Biochemist: The target is the CinA C-terminal domain-containing protein from Gordonia.

Target sequence: MSDVTDFSETCARLADAIVEQGVHVAVAESLTGGNLASELSKAPQAGDWFRGGVIAYHEDVKFGLLEVPEGPVVSETAARAMVATTARLFDAEIVVAVTGEAGPEPDEAAPGTVWFGLDHRGRVSATRKEFDGEPEDVLAQTIAYSLELIESCLR

Starting nanobody: QVQLQESGGGLVQAGGSLRLSCAASGRTFDIIGIGWFRQAPGKEREFVTAIYWLTAFTNYADSVKGRFTISRDNAKNTAYLQMNSLKPEDTAVYYCAGLEPGSDNSDSEYAYWGQGTQVTVSS

Computed backbone of the complex, before any changes:
Amino acid sequence: MSDVTDFSETCARLADAIVEQGVHVAVAESLTGGNLASELSKAPQAGDWFRGGVIAYHEDVKFGLLEVPEGPVVSETAARAMVATTARLFDAEIVVAVTGEAGPEPDEAAPGTVWFGLDHRGRVSATRKEFDGEPEDVLAQTIAYSLELIESCLR
Amino acid sequence: QVQLQESGGGLVQAGGSLRLSCAASGRTFDIIGIGWFRQAPGKEREFVTAIYWLTAFTNYADSVKGRFTISRDNAKNTAYLQMNSLKPEDTAVYYCAGLEPGSDNSDSEYAYWGQGTQVTVSS
Repeated sequence: MSDVTDFSETCARLADAIVEQGVHVAVAESLTGGNLASELSKAPQAGDWFRGGVIAYHEDVKFGLLEVPEGPVVSETAARAMVATTARLFDAEIVVAVTGEAGPEPDEAAPGTVWFGLDHRGRVSATRKEFDGEPEDVLAQTIAYSLELIESCLR
Repeated sequence: QVQLQESGGGLVQAGGSLRLSCAASGRTFDIIGIGWFRQAPGKEREFVTAIYWLTAFTNYADSVKGRFTISRDNAKNTAYLQMNSLKPEDTAVYYCAGLEPGSDNSDSEYAYWGQGTQVTVSS
């Protein structure tokens, strides 16, 4: 029945935990086009903990600004570089980076392929996900999983 | 470790309903979501539906959309699968599985599996 594409309640709960721990969050986005940052910025007290983010939509922005090595941008290497650079630029303890292929047409990867970078206090990891559905479904799942990753750092 | 226990399976006539439960115990904060899978005799295990603990975001296989609903109760560390309008082709062993966050295991989203519960739909 309910399709949770309104992340406001989830982000409010995240904000409570973030404020309690006194940490900062930043994001690096590609396919989500700023929508992840938008959800986070609307959360309570975001001005205290949300450092902001980068929308590196075009690969040249990933290469130049986020220091992704020239080559594939839907990849483990890209996700790791995006999140590590963003953590340094925004001085944030928790950073999520997303780069992927929402579809409907394949490019570097099959539609629904999204790489996530996570930097938690300098510890960098990357995870690949294969989401089903139309491009809008892929984007919503990408945002949902990003919020889950942020929450996992607060446990 | 996280341990998962399914319950609620049984025999039901076509058109009927069943509600499955997946109770998580142990280190339950090690998982960020629960998925349901099923395996009919002689067939490969297939995805049915999934839900994340935090966002309650859900995903459904096309074959069950509109008939099955997944939900969760975080206080009880339990996910539920409400199965309505059941058909004989829904007959299978149903497994719940847990998703770990930030895993370096790129080949699998679900690291923990229950023992399974049989659902049999008679015509």

Structural biologist: Every structure and outcome here is a computational prediction, with no experimental measurement behind it.

Biochemist: Numbering each chain sequentially, what does Ser103→Arg/Glu109→Phe do in the nanobody's CDR3?

Structural biologist: It comes out behind in the prediction, so the starting design remains our reference. Neither is placed reliably on the target, leaving no contacts to explain why.

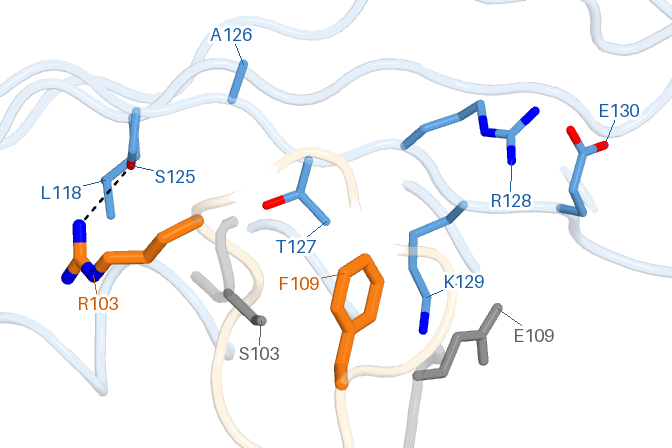
Ser103→Arg/Glu109→Phe near target Thr127, Arg128 and Lys129, with old side chains gray, new ones orange and target residues blue. The close-ups each come from a single predicted structure, whose polar contacts are dashed; the text counts only contacts that most of the models share.

Biochemist: What about Ile31→Val/Phe57→Leu, in CDR1 and CDR2?

Structural biologist: That is a better predicted binder and becomes the reference. A credible pose appears, with Val31's backbone hydrogen-bonded to target Arg155 and Leu57 against the target's helical Gln141, Ala144 and Tyr145. Leucine may fit there more easily than a rigid ring, but neither substitution is tested alone.

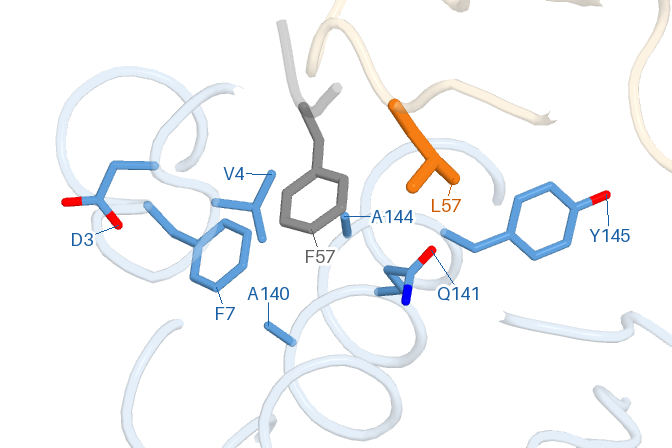
Phe57→Leu with target Gln141, Ala144 and Tyr145.

Biochemist: And Phe29→Ser in CDR1?

Structural biologist: The prediction is about level, and Phe29 stays. Serine keeps the backbone hydrogen bond to target Arg155, while the ring's contact and Val31's bond to that arginine disappear. Those two interactions seem dispensable here.

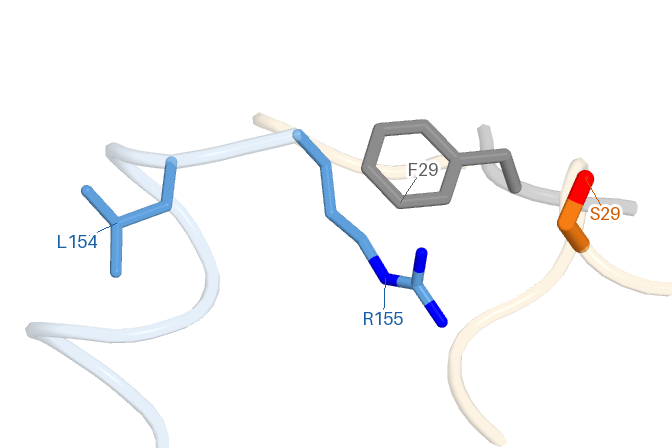
Phe29→Ser with target Leu154 and Arg155.

Biochemist: How does Leu54→Asn fare in CDR2?

Structural biologist: It is a far poorer predicted binder, with no dependable pose. Leu54 nestles among target Thr10, Leu14, Leu147, Glu148 and Glu151. A polar amide probably suits those leucines and the glutamates' carbon stems badly.

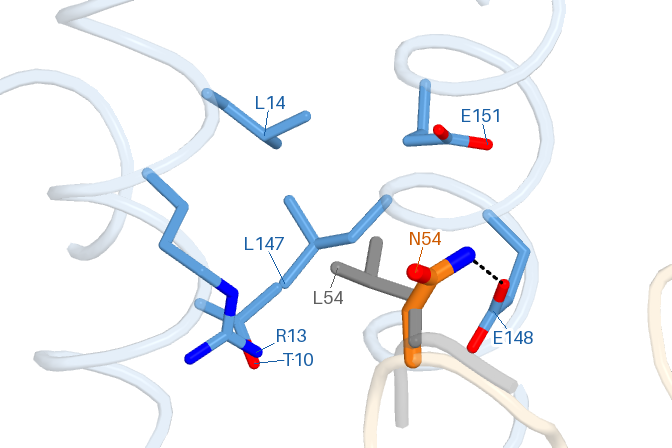
Leu54→Asn with target Thr10, Leu14 and Leu147.

Biochemist: The next round is Thr28→Ser/Ile32→Val, both in CDR1.

Structural biologist: It comes out far behind in the prediction, and its placement becomes uncertain. In the reference, Thr28 grazes target Arg155 and Ile32 rests against it. Each substitution removes a carbon, perhaps loosening that contact, though their effects cannot be separated.

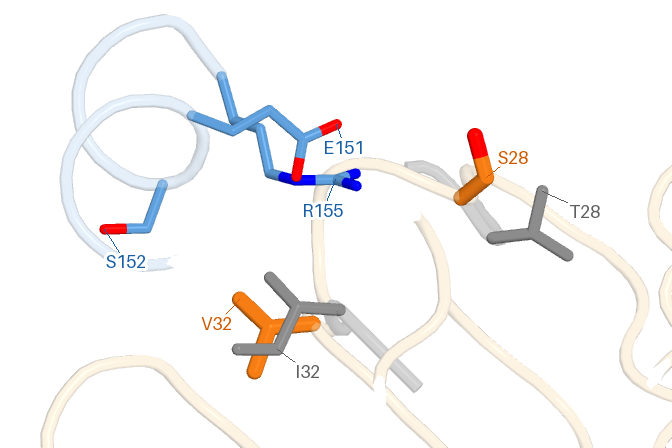
Thr28→Ser/Ile32→Val laid onto the earlier pose, with target Glu151, Ser152 and Arg155.

Biochemist: What does Thr28→Glu do alone?

Structural biologist: Predicted binding is essentially unchanged, so threonine stays. Glutamate also only brushes target Arg155, forming no salt bridge despite the opposite charge.

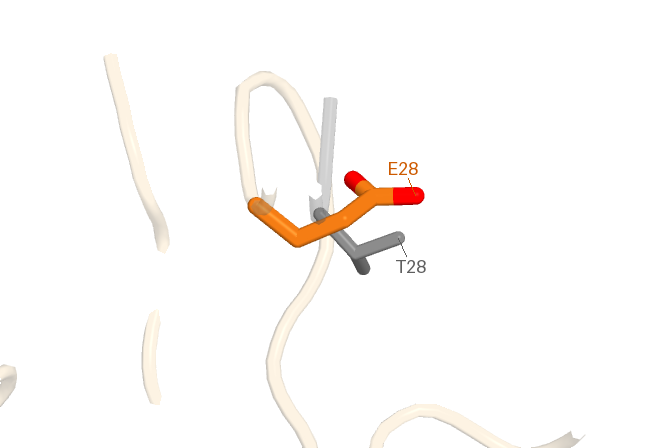
Thr28→Glu, with no target residue close enough to draw.

Biochemist: And Ala56→Val in CDR2?

Structural biologist: That makes a much poorer predicted binder, without a trustworthy pose. Ala56 hardly meets target Glu148, so contacts do not explain the drop. The loop may lack room for a branched side chain.

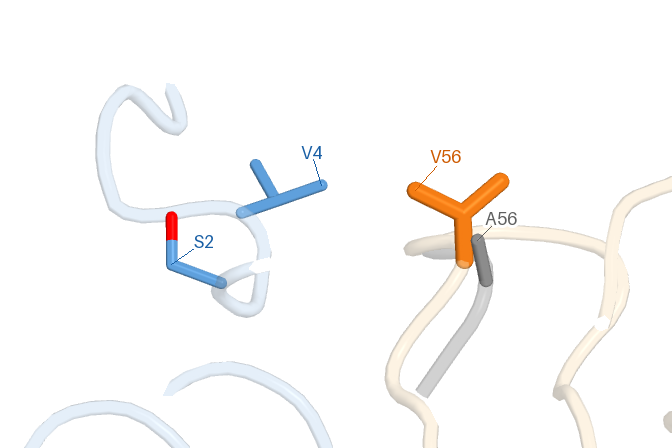
Ala56→Val with target Ser2 and Val4.

Biochemist: What happens with Thr58→Ser/Asp104→Ser, in CDR2 and CDR3?

Structural biologist: The pair falls far behind in the prediction and cannot be placed reliably. Thr58 only skims target Gln141, as Asp104 does target Lys129. Removing a negative charge near lysine could matter, but either substitution might be responsible.

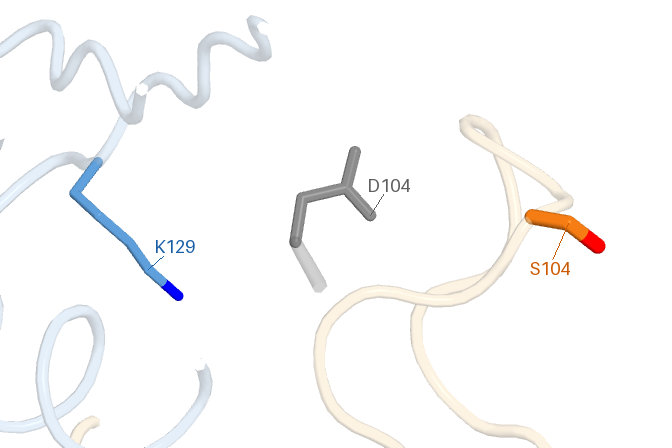
Asp104→Ser laid onto the earlier pose, with target Lys129.

Biochemist: How about Ile32→Leu in CDR1?

Structural biologist: It comes out ahead in the prediction and is carried forward. Leucine keeps the contact with target Arg155 and also reaches Ser152. The two side chains are the same size, so the benefit probably comes from where they branch.

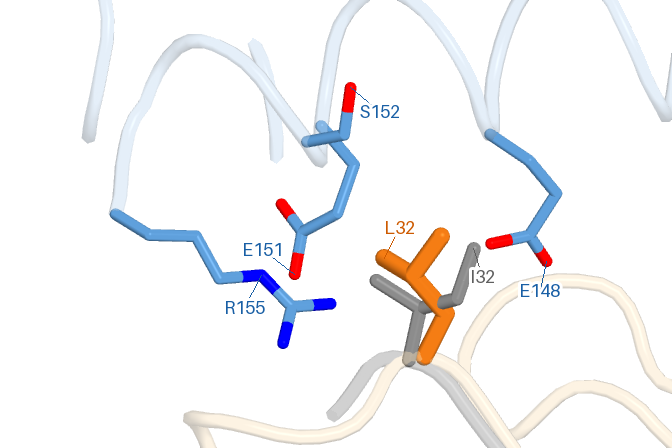
Ile32→Leu with target Ser152 and Arg155.

Biochemist: And Tyr52→Phe in CDR2?

Structural biologist: It is a far poorer predicted binder, and the pose is no longer assured. Tyr52 lies against target Tyr145 and Glu148. Only its hydroxyl is removed, suggesting that this polar group suits the site, although it shows no hydrogen bond to the target in the reference.

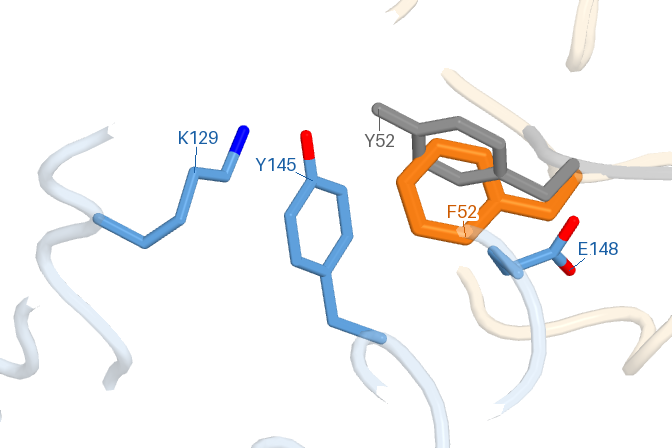
Tyr52→Phe with target Lys129, Tyr145 and Glu148.

Biochemist: What does Ser103→Asp do in CDR3?

Structural biologist: It comes out far ahead in the prediction and becomes the reference. Serine grazes target Thr127, whereas aspartate grazes target Lys129. The new bonds form elsewhere: the nanobody's Glu100 makes a salt bridge and Asp30 a backbone hydrogen bond with target Arg155, while Gly102 gains a backbone hydrogen bond with target Lys129. Negative charge near that lysine may help settle the loop. This fits the earlier setback with Arg103, though that came with a second substitution.

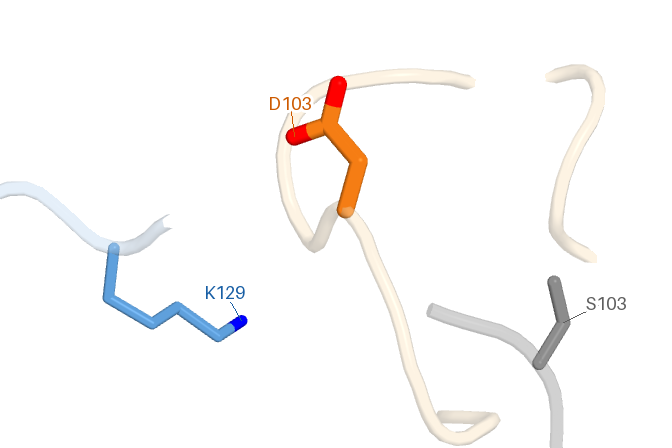
Ser103→Asp with target Lys129, the old binder laid onto the new pose.

Biochemist: The next round is Leu54→Val/Leu57→Phe, both in CDR2.

Structural biologist: This is a much poorer predicted binder, lacking a convincing pose. Valine may not reach target Leu14 and Leu147, and the restored phenylalanine may crowd target Gln141, Ala144 and Tyr145. Either could account for the loss.

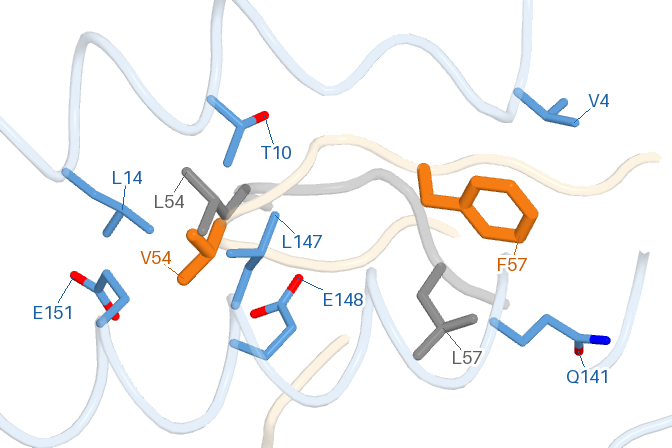
Leu54→Val/Leu57→Phe with target Leu14, Gln141 and Leu147.

Biochemist: And Leu32→Val/Leu54→Val, across CDR1 and CDR2?

Structural biologist: It too lands far behind in the prediction, with its placement unresolved. Shortening both leucines plausibly weakens packing against target Ser152 and Arg155 at one site, and Leu14 and Leu147 at the other. Val54 is common to both rounds but is never isolated.

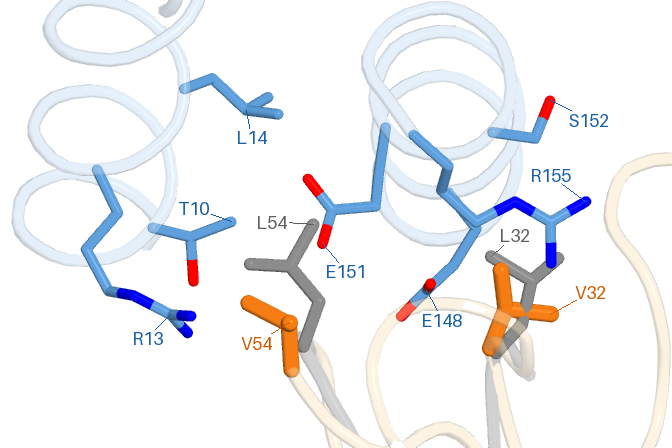
Leu32→Val/Leu54→Val laid onto the earlier pose, with target Leu14, Ser152 and Arg155.

Biochemist: What about Thr55→Phe/Gly102→Met, in CDR2 and CDR3?

Structural biologist: The result is a far poorer predicted binder, despite a wider spread of contacts. Phe55 reaches target Phe7, Thr10 and Leu147, and Met102 lies along target Leu118, Ser125 to Thr127, and Leu149. However, Thr55's hydrogen bonds to target Glu148 vanish, and one backbone bond at position 102 moves from target Lys129 to Thr127.

Elsewhere, Tyr52 and Asp103 gain hydrogen bonds to target Lys129, but Asp30, Leu32 and Leu54 lose their respective links to target Arg155, Ser152 and Leu14. The added bulk seems to disturb the existing fit.

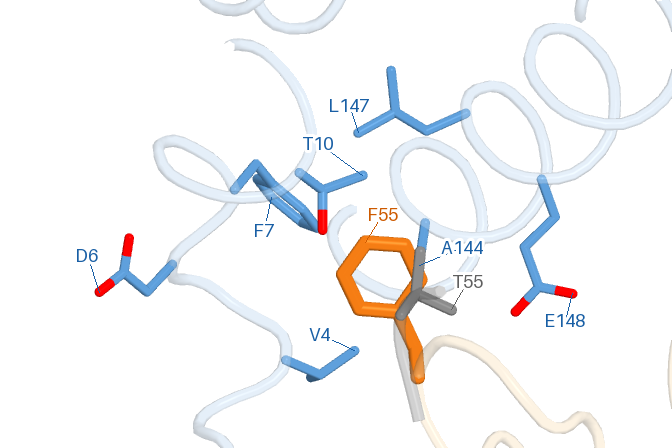
Thr55→Phe with target Phe7, Thr10 and Glu148.

Biochemist: What if CDR1 takes the reversal Leu32→Ile?

Structural biologist: It comes out far behind in the prediction. Isoleucine now meets both target Ser152 and Arg155, as leucine does, so those contacts cannot explain it. Elsewhere, the three bonds that arrive with Asp103 are lost, while Phe29 and Val31 form backbone hydrogen bonds with target Arg155 and Tyr52 bonds to target Lys129. Branching next to the backbone may shift the loops into a less favorable arrangement.

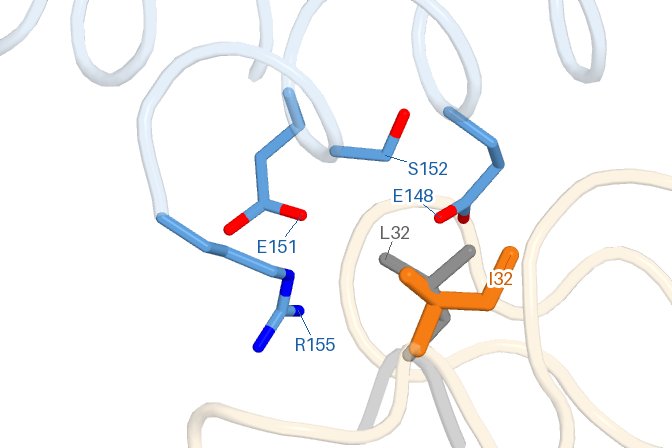
Leu32→Ile with target Ser152 and Arg155.

Biochemist: And Tyr52→Lys/Thr55→Ser in CDR2?

Structural biologist: That is a much poorer predicted binder, with no reliable placement. It removes the ring lying against target Tyr145 and Glu148, and trims the residue meeting target Ala144 and Glu148. Lost packing at either site is a plausible cause.

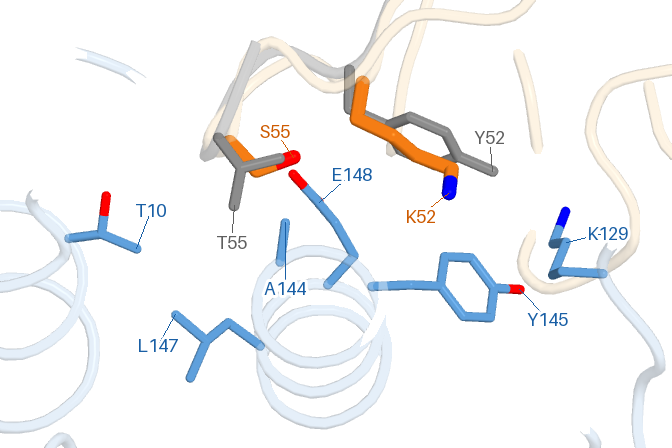
Tyr52→Lys/Thr55→Ser laid onto the earlier pose, with target Ala144, Tyr145 and Glu148.

Biochemist: Which design is best overall?

Structural biologist: The one carrying Ile31→Val/Ile32→Leu/Phe57→Leu/Ser103→Asp. It is a far better predicted binder than the start, with a confidently modelled interface.

Final sequence: QVQLQESGGGLVQAGGSLRLSCAASGRTFDVLGIGWFRQAPGKEREFVTAIYWLTALTNYADSVKGRFTISRDNAKNTAYLQMNSLKPEDTAVYYCAGLEPGDDNSDSEYAYWGQGTQVTVSS

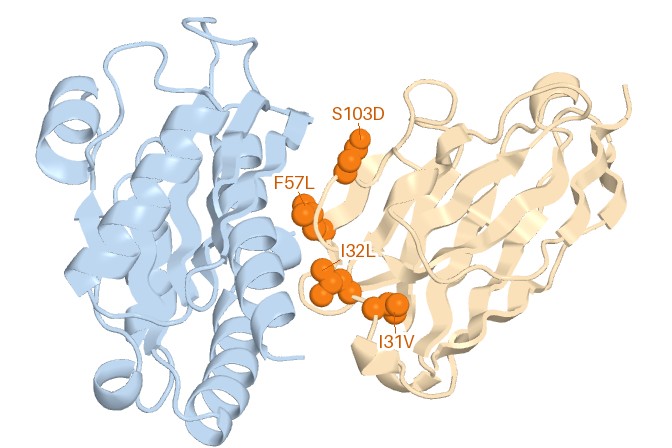
The final complex, target pale blue and binder pale orange, with side chains that differ from the start as orange spheres.

Biochemist: So what does this target want from a binder?

Structural biologist: The predictions favor a closely fitted CDR2 on the target's helices: leucines at 54 and 57, tyrosine with its hydroxyl at 52, threonine at 55 hydrogen-bonding to target Glu148, and a small alanine at 56. In CDR1 they favor leucine over isoleucine at 32, against target Ser152 and Arg155.

Around that core, the favored design pairs opposite charges. Its Glu100, Asp104 and framework Lys65 form salt bridges with target Arg155, Lys129 and Asp132, respectively, though none is tested alone. Backbone hydrogen bonds at Asp30 and Gly102 add to these, and aspartate at 103, near target Lys129, brings the largest predicted gain.

The predictions argue against a polar amide at 54, phenylalanine at 52 and valine at 56. With less certainty about the individual substitutions, they also disfavor shortening the leucines at 32 and 54, or adding bulk at 55 and 102 at the cost of existing hydrogen bonds.